The target is the RQC P-site tRNA stabilizing factor from Synergistota.

Target sequence: MRLDRFLKLARIVKRRTVAQEMVDIGAVRVNGRGAKPSAAVKAGDLLEVAFPNRVLALRVLTEDEGSLKRGQPCFEVVEERRVDREEKPW

Starting nanobody (VHH), numbered sequentially along the chain: EVQLVESGGGLVQPGGSLRLSCAASGFLFSFFTMSWVRQAPGKGLEWIGRISQGGSTNYNPSLQSLVTISRDNSKNTLYLQMNSLRAEDTATYYCARSKFFSTEIDYWGQGTTVTVSS

Predicted structure:
């Protein structure tokens, strides 16, 4: 599944266009590396997502579209930390 | 396309106050540190201050008694409040965006002119 679609369907980000822009500006890493919005996401991947005031690290449990649309658990939170400055989140 | 449009400039008397606005579009405004910079006629750029994505402010120490920077993320708008204005505050005032999670400026507005004169 595309990274931007996963972020939206998993309800990490409300709109897919916002998810695309977050990935483009470098606010999302997949397995410690920067990614394109089209990057493939699979179970076991570590995603790091930088929001304005926090960084969320999560493990992907499933990329199955049916499960995501039904609102089934699709990730687990590994770490969450506050950020409130210009410093790089990683 | 990133756009930054300053407004609110004009003529003000010494001792007066003025609030400048910067309308932002074409990017995730709430994700970026924003700055105000000014340039007096015939002089170089002078950094006024910045406001982080989380709302923390940093000011040029020589200007901190004059200015307050704020933002309204719901309106994609950056503000500069200026008080007790003097003739030396006459300048073009620029809104600027920093790179993501950085203080390095990568986009500038066109500027709005403030003239402080009797």
């Amino acid at each position: 599944m595309r990274l931007d679609r996963f972020l939206k369907l998993a309800r990490i980000v409300k709109r897919r266009t916002v998810a695309q822009e977050m990935v483009d500006i470098g606010a999302v890493r997949v397995n410690g590396r920067g990614a394109k919005p089209s990057a493939a996401v699979k179970a076991g991947d570590l995603l790091e997502v930088a929001f304005p005031n926090r960084v969320l690290a999560l493990r992907v449990l499933t990329e199955d579209e049916g499960s995501l649309k039904r609102g089934q658990p699709c990730f687990e939170v590994v770490e969450e930390r506050r950020v409130d400055r210009e410093e790089k989140p990683w | 396309e990133v756009q930054l449009v300053e407004s609110g400039g004009g003529l003000v008397q010494p001792g007066g106050s003025l609030r400048l606005s910067c309308a932002a579009s074409g990017f995730l405004f709430s994700f970026f540190t924003m700055s105000w910079v000014r340039q007096a006629p015939g002089k170089g750029l002078e950094w006024i201050g910045r406001i982080s994505q989380g709302g923390s402010t940093n000011y040029n120490p020589s200007l901190q008694s004059l200015v307050t920077i704020s933002r309204d993320n719901s309106k994609n708008t950056l503000y500069l409040q200026m008080n007790s204005l003097r003739a030396e505050d006459t300048a073009t005032y620029y809104c600027a965006r920093s790179k993501f999670f950085s203080t390095e400026i990568d986009y500038w507005g066109q500027g709005t002119t403030v003239t402080v004169s009797s």

All structures and binding outcomes here are computed predictions, not measurements.

## Candidate 1

The changes are G54->L/S102->T. In the binder's CDR2, G54 has no steady contact with the target, while S102 in CDR3 only grazes target E86. After these changes, the binder is predicted to gain affinity over the starting design.

L54 packs against target N53 and D84, and T102 makes no lasting contact. The leucine probably reaches loop surface that glycine cannot, although its effect cannot be separated from the threonine's. Both are kept in what becomes the current lead.

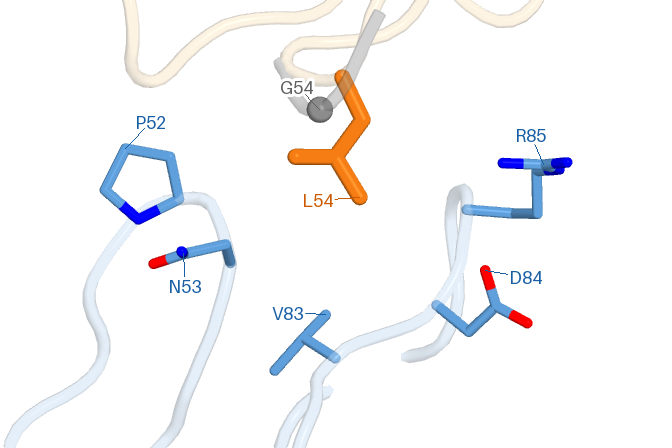
G54->L beside target P52, N53, D84 and R85, with the old residue in gray, the new one in orange and the target in blue. Dashes in these pictures mark polar contacts in a single prediction; only those that persist from model to model count as bonds in the text.

## Candidate 2

Next comes L28->I/F100->Y. L28 in CDR1 lies against V18 and E21 of a target helix, with a backbone hydrogen bond to E21. F100 in CDR3 covers target I25, G26, A27 and A50. As far as predicted binding goes, the pair is detrimental.

I28 retains the leucine's contacts. Y100 hydrogen-bonds to the backbone of target A50 but no longer covers G26, and binder F101 picks up target P52. The added hydroxyl may unseat the ring, or isoleucine may fit the helix less well.

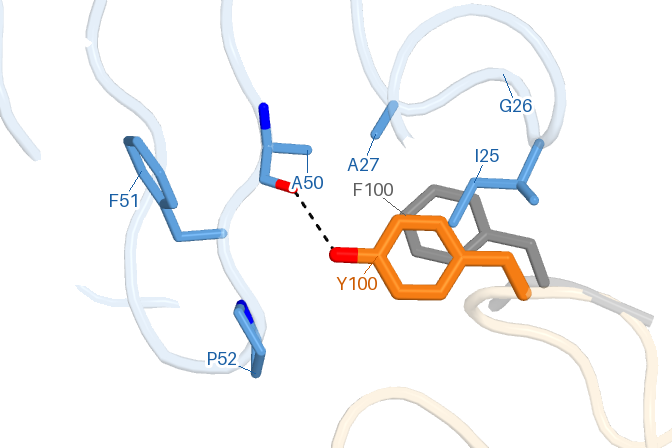
F100->Y near target I25, G26, A27 and A50.

## Candidate 3

S30->V/F31->V alters two CDR1 neighbors. S30 brushes target P52, while F31 rests on target M22, I25 and P52. The predicted outcome is a large loss of affinity.

No reliable binding pose emerges. Valine is plausibly too short to span the target's helix and P52 loop as the phenyl ring does, though V30 may also contribute.

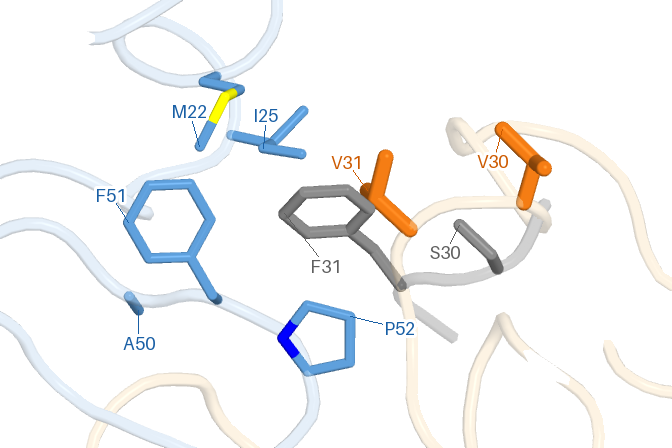
S30->V/F31->V near target M22, I25 and P52.

## Candidate 4

F31->D/F100->I replaces two binder rings that share target I25. F31 also meets target M22 and P52, and F100 meets target G26, A27 and A50. This candidate is expected to bind far more loosely than the current lead.

The binder cannot be placed with confidence. Burying an aspartate against nonpolar side chains is costly, and isoleucine lacks a ring's flat face, so either change could be responsible.

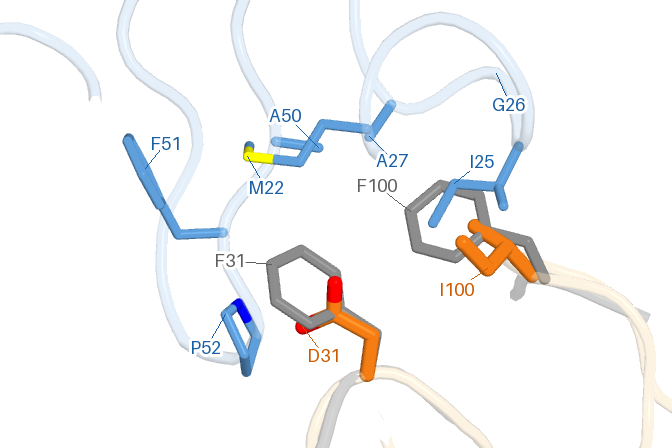
F31->D/F100->I laid onto the earlier design's pose, near target M22, I25, A27 and P52.

## Candidate 5

In CDR2, the changes are Q53->S/L54->N. Binder Q53 lies against target P52 and hydrogen-bonds to its backbone, while L54 contacts target N53 and D84. This form of the binder is predicted to grip the target much less tightly.

Binder S53 and S52 now pack against target R85, and F31 gains a backbone hydrogen bond to it, but N54 only skims target N53 and R82. These contacts apparently cannot make up for the glutamine's hydrogen bond and the leucine's packing.

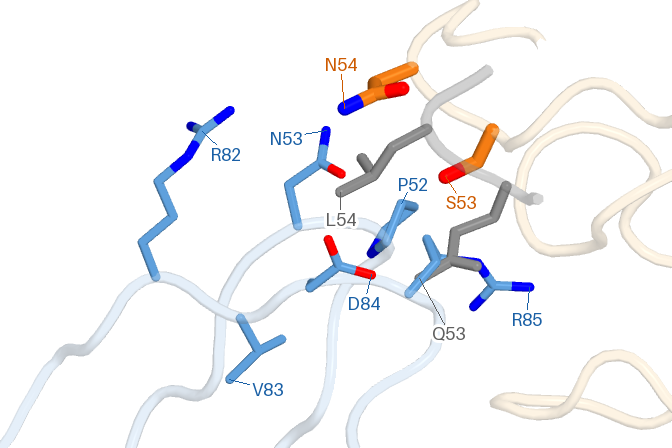
Q53->S/L54->N among target P52, N53, R82, D84 and R85.

## Candidate 6

F101->S removes a CDR3 ring that sits against target V83 and P89. After this change, the binder shows a computed gain in affinity over the current lead.

The pose shifts. S101 only lightly touches target K88, P89 and W90, but binder F100 now packs against W90. The smaller side chain probably lets the interface settle so that the neighboring ring reaches the tryptophan. A residue can make contacts and still obstruct a better arrangement. S101 is carried forward.

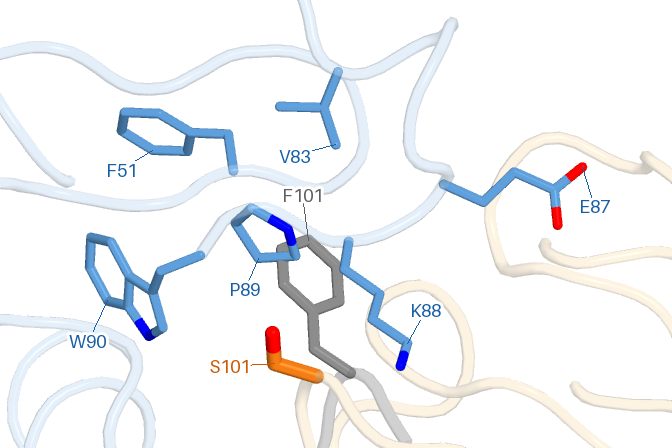
F101->S near target V83, K88, P89 and W90.

## Candidate 7

K99->S shortens a CDR3 residue with no consistent target contact. For modelled binding, the change is detrimental.

S99 likewise has no steady partner, and binder L28 loses a contact with target M22. The contacts at position 99 do not explain the result, though an indirect effect on loop shape is possible.

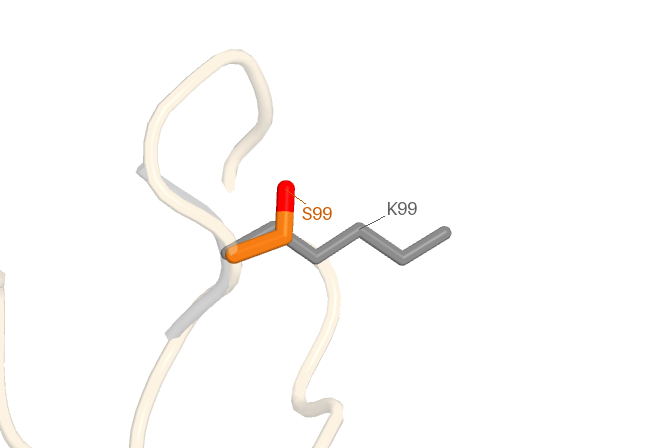
K99->S, with no target residue close enough to be drawn.

## Candidate 8

Q53->V replaces the binder glutamine that packs against target P52 and hydrogen-bonds to its backbone. The prediction is for far looser binding than the current lead's.

V53 contacts target P52 and R85, but the hydrogen bond is gone, and binder F100 parts from target W90. Valine's side chain cannot form hydrogen bonds, so this single change suggests that packing alone is insufficient here.

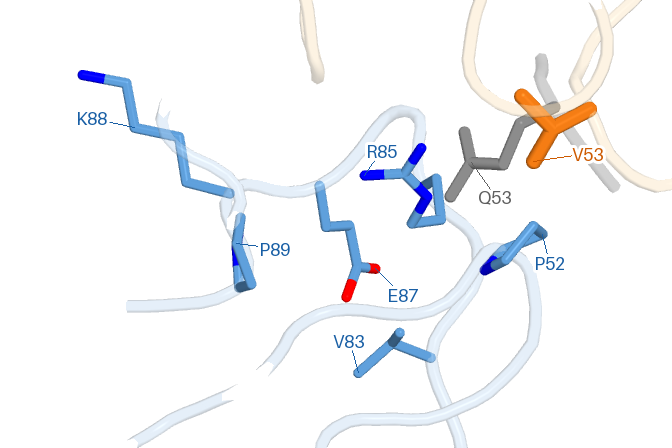
Q53->V near target P52, R85 and E87.

## Candidate 9

F27->Y/L28->K changes CDR1 beside the target helix. F27 grazes target E21, while L28 contacts target V18, E21 and M22 and makes its backbone hydrogen bond to E21. This form is expected to hold the target much less tightly.

The prediction gives no dependable pose. Lysine's charge may suit the nonpolar V18 and M22 of the target poorly, but the tyrosine's part is unresolved.

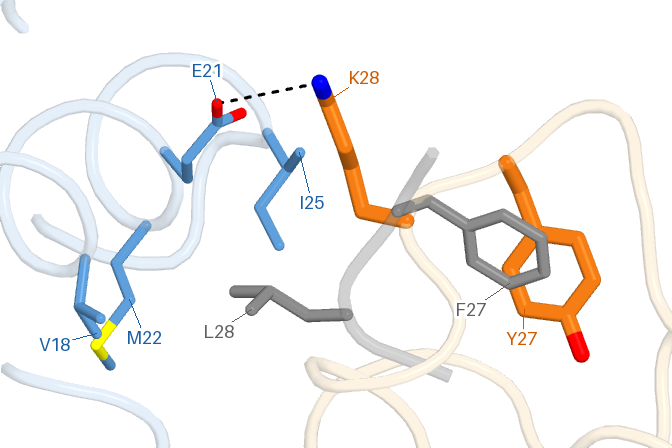
F27->Y/L28->K beside target V18, E21, M22 and I25.

## Candidate 10

F31->L/F32->M swaps two CDR1 rings for other hydrophobic side chains. F31 spans target M22, I25 and P52, and F32 also leans on I25. After these changes, the binder is predicted to lose a great deal of affinity relative to the current lead.

Its position on the target becomes uncertain. Since both replacements are nonpolar, the size or shape of at least one ring seems to matter beyond its hydrophobicity.

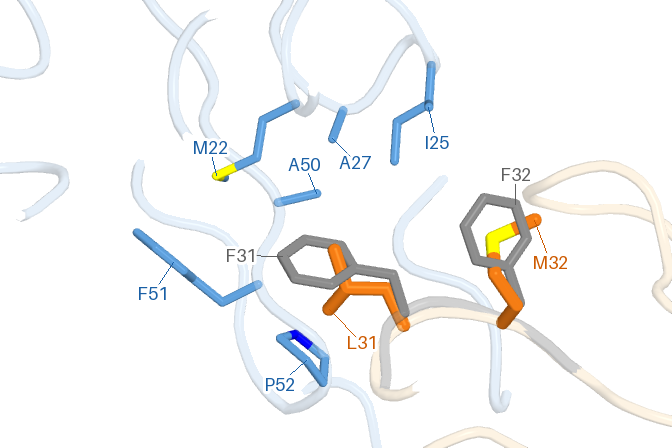
F31->L/F32->M laid onto the earlier design's pose, near target M22, I25 and P52.

## Candidate 11

Q53->L/S101->F replaces the glutamine bonded to the backbone of target P52 and the serine that skims target K88, P89 and W90. As far as computed binding goes, the combination is strongly detrimental.

In a shifted pose, L53 touches target P52 without a hydrogen bond, F101 meets target A50 and R85, and F100 loses target W90. Candidates 6 and 8 suggest that both changes could contribute.

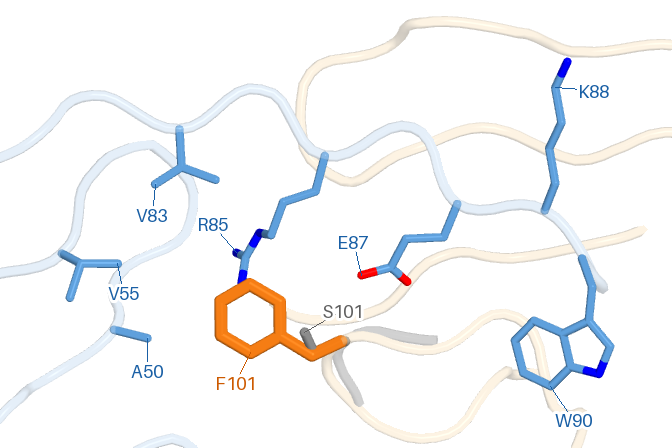
S101->F near target A50, R85, K88 and W90.

## Candidate 12

T102->R puts a positive charge at a CDR3 position in marginal contact with target K88. In predicted affinity, this candidate is probably indistinguishable from the current lead.

R102 also just grazes target K88, while binder L54 gains contact with target V83. Position 102 seems peripheral enough to tolerate the charge. The current lead keeps T102.

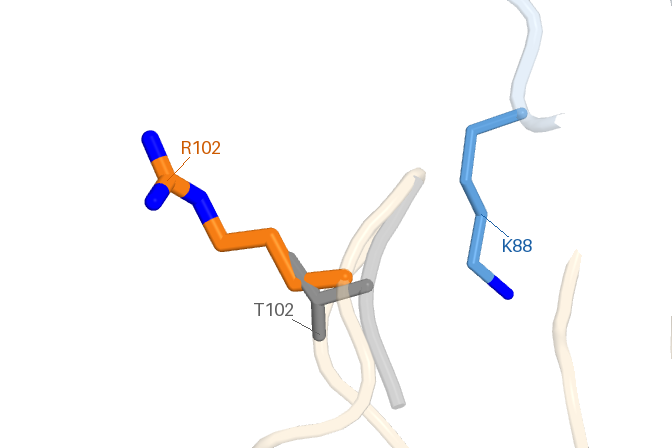
T102->R beside target K88.

## Candidate 13

S52->R/S101->F enlarges two binder serines. S52 in CDR2 has no stable target contact, and S101 brushes target K88, P89 and W90. The predicted outcome is a large drop in affinity.

R52 packs against target R85 and E86, F101 returns to target V83 and P89, and binder R50 forms a salt bridge with E86. However, Q53 loses its hydrogen bond to target P52, and F100 leaves target W90. The lost interactions appear to be worth more than those gained.

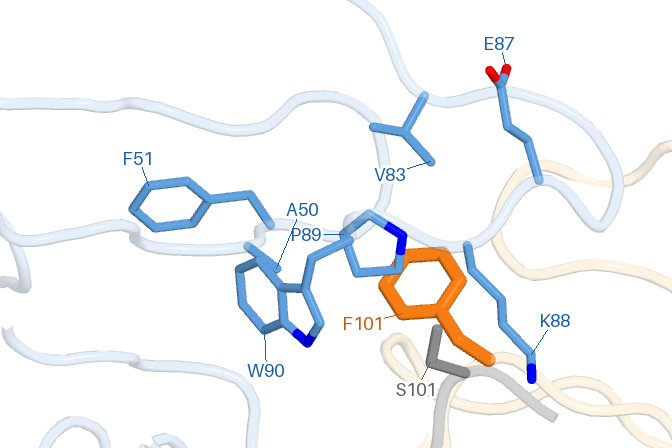
S101->F near target V83, P89 and W90.

## Candidate 14

L28->R changes only the binder leucine that lies on target V18, E21 and M22 and has a backbone hydrogen bond to E21. This candidate is modelled as a far looser binder than the current lead.

No trustworthy pose is found. Although arginine could in principle pair with target E21, this face of the helix seems to prefer a compact, nonpolar partner.

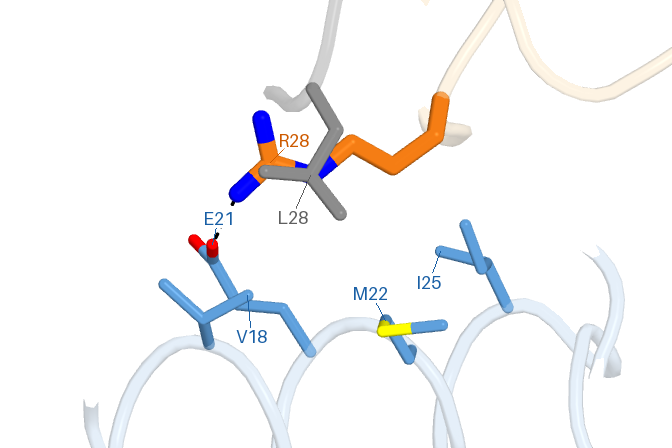
L28->R beside target V18, E21 and M22.

## Candidate 15

F27->Y/L28->H alters the binder's light touch on target E21 at position 27 and its packing against target V18, E21 and M22 at position 28. This form is predicted to grip the target far less tightly.

Again the pose is unresolved. Histidine is more polar than leucine, so the result fits the preference inferred from arginine, although Y27 is not tested alone.

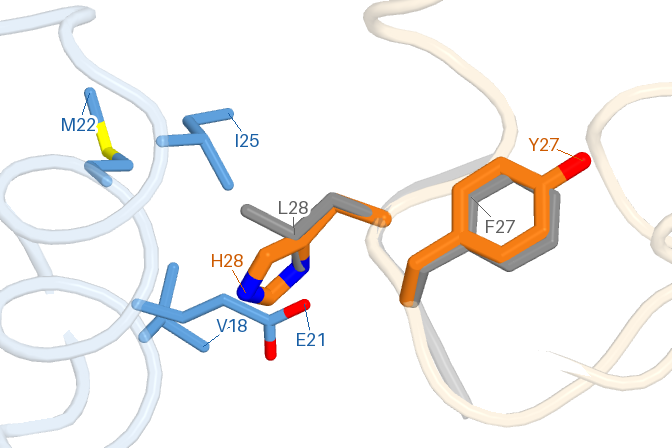
F27->Y/L28->H laid onto the earlier design's pose, beside target V18, E21 and M22.

## Candidate 16

S30->D/F31->I replaces the CDR1 serine at the edge of target P52 and the ring covering target M22, I25 and P52. After these changes, the binder shows a large computed loss in affinity relative to the current lead.

The complex cannot be modelled reliably. Isoleucine may be unable to reproduce the ring's broad contact, and the new charge at position 30 could add a penalty.

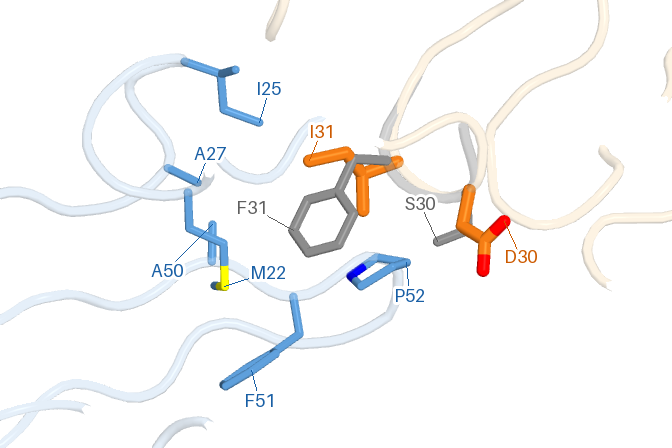
S30->D/F31->I laid onto the earlier design's pose, near target M22, I25 and P52.

## Candidate 17

S98->E/T103->N changes two CDR3 residues. S98 has no steady target contact, and T103 only brushes target K88. As far as predicted binding goes, the pair is beneficial.

E98 forms a salt bridge with target K88, which N103 still only grazes. Binder L54 gains a backbone hydrogen bond to target R85, and S56 packs against target E86. On the other hand, L28 loses target M22, and binder R50 comes close to the like-charged K88. The new charge pair is a plausible source of the gain, but neither change is tested separately. Both are kept.

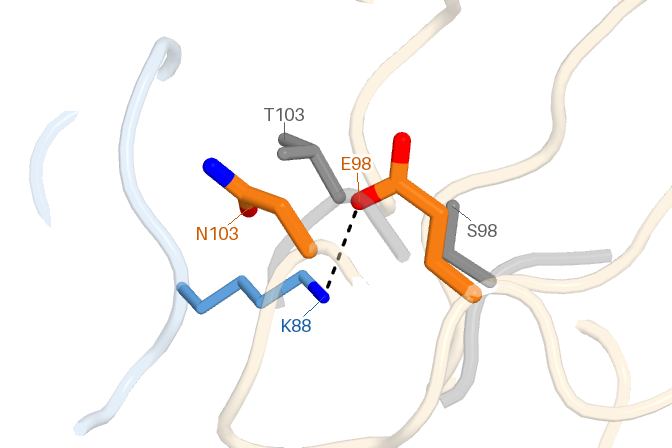
S98->E/T103->N beside target K88.

## The resulting design

Candidate 17 is the best design overall. It carries G54->L/S98->E/F101->S/S102->T/T103->N, has a confidently modelled interface, and is predicted to bind far better than the starting nanobody.

Final sequence: EVQLVESGGGLVQPGGSLRLSCAASGFLFSFFTMSWVRQAPGKGLEWIGRISQLGSTNYNPSLQSLVTISRDNSKNTLYLQMNSLRAEDTATYYCAREKFSTNEIDYWGQGTTVTVSS

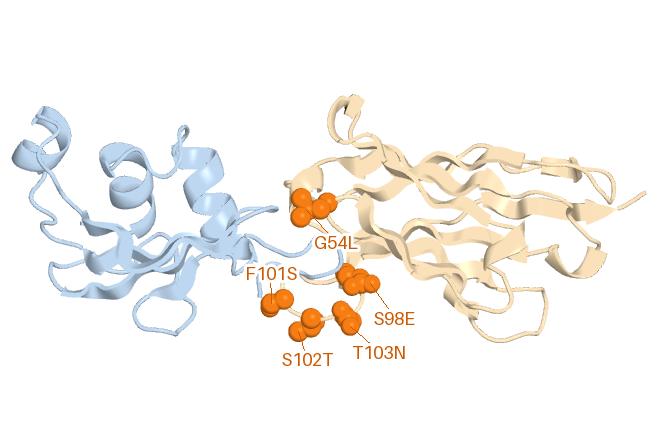
The whole final complex, with the target in pale blue, the binder in pale orange and side chains that differ from the start as orange spheres.

## What the target wants from a binder

The predictions favor a hydrophobic cluster around target I25, formed by phenylalanines at binder positions 31, 32 and 100. F31 links the target helix to P52, while F100 extends across target G26, A27 and A50 to P89 and W90. Every candidate replacing one of these rings fares worse, although each also carries a second change. Beside the helix, leucine is preferred at binder position 28.

Along the target's loops, the predictions favor glutamine at binder position 53, hydrogen-bonded to the backbone of target P52, and a small residue such as serine at 101. Leucine at binder position 54 and glutamate at 98, opposite target K88, are supported as members of paired changes. Binder K99 is better retained than changed to serine, whereas position 102 accepts threonine or arginine.

The predictions disfavor charged or polar residues at binder position 28, nonaromatic residues at 31, a bulky ring at 101, and new contacts made at the expense of the hydrogen bond to target P52 or the packing against target W90.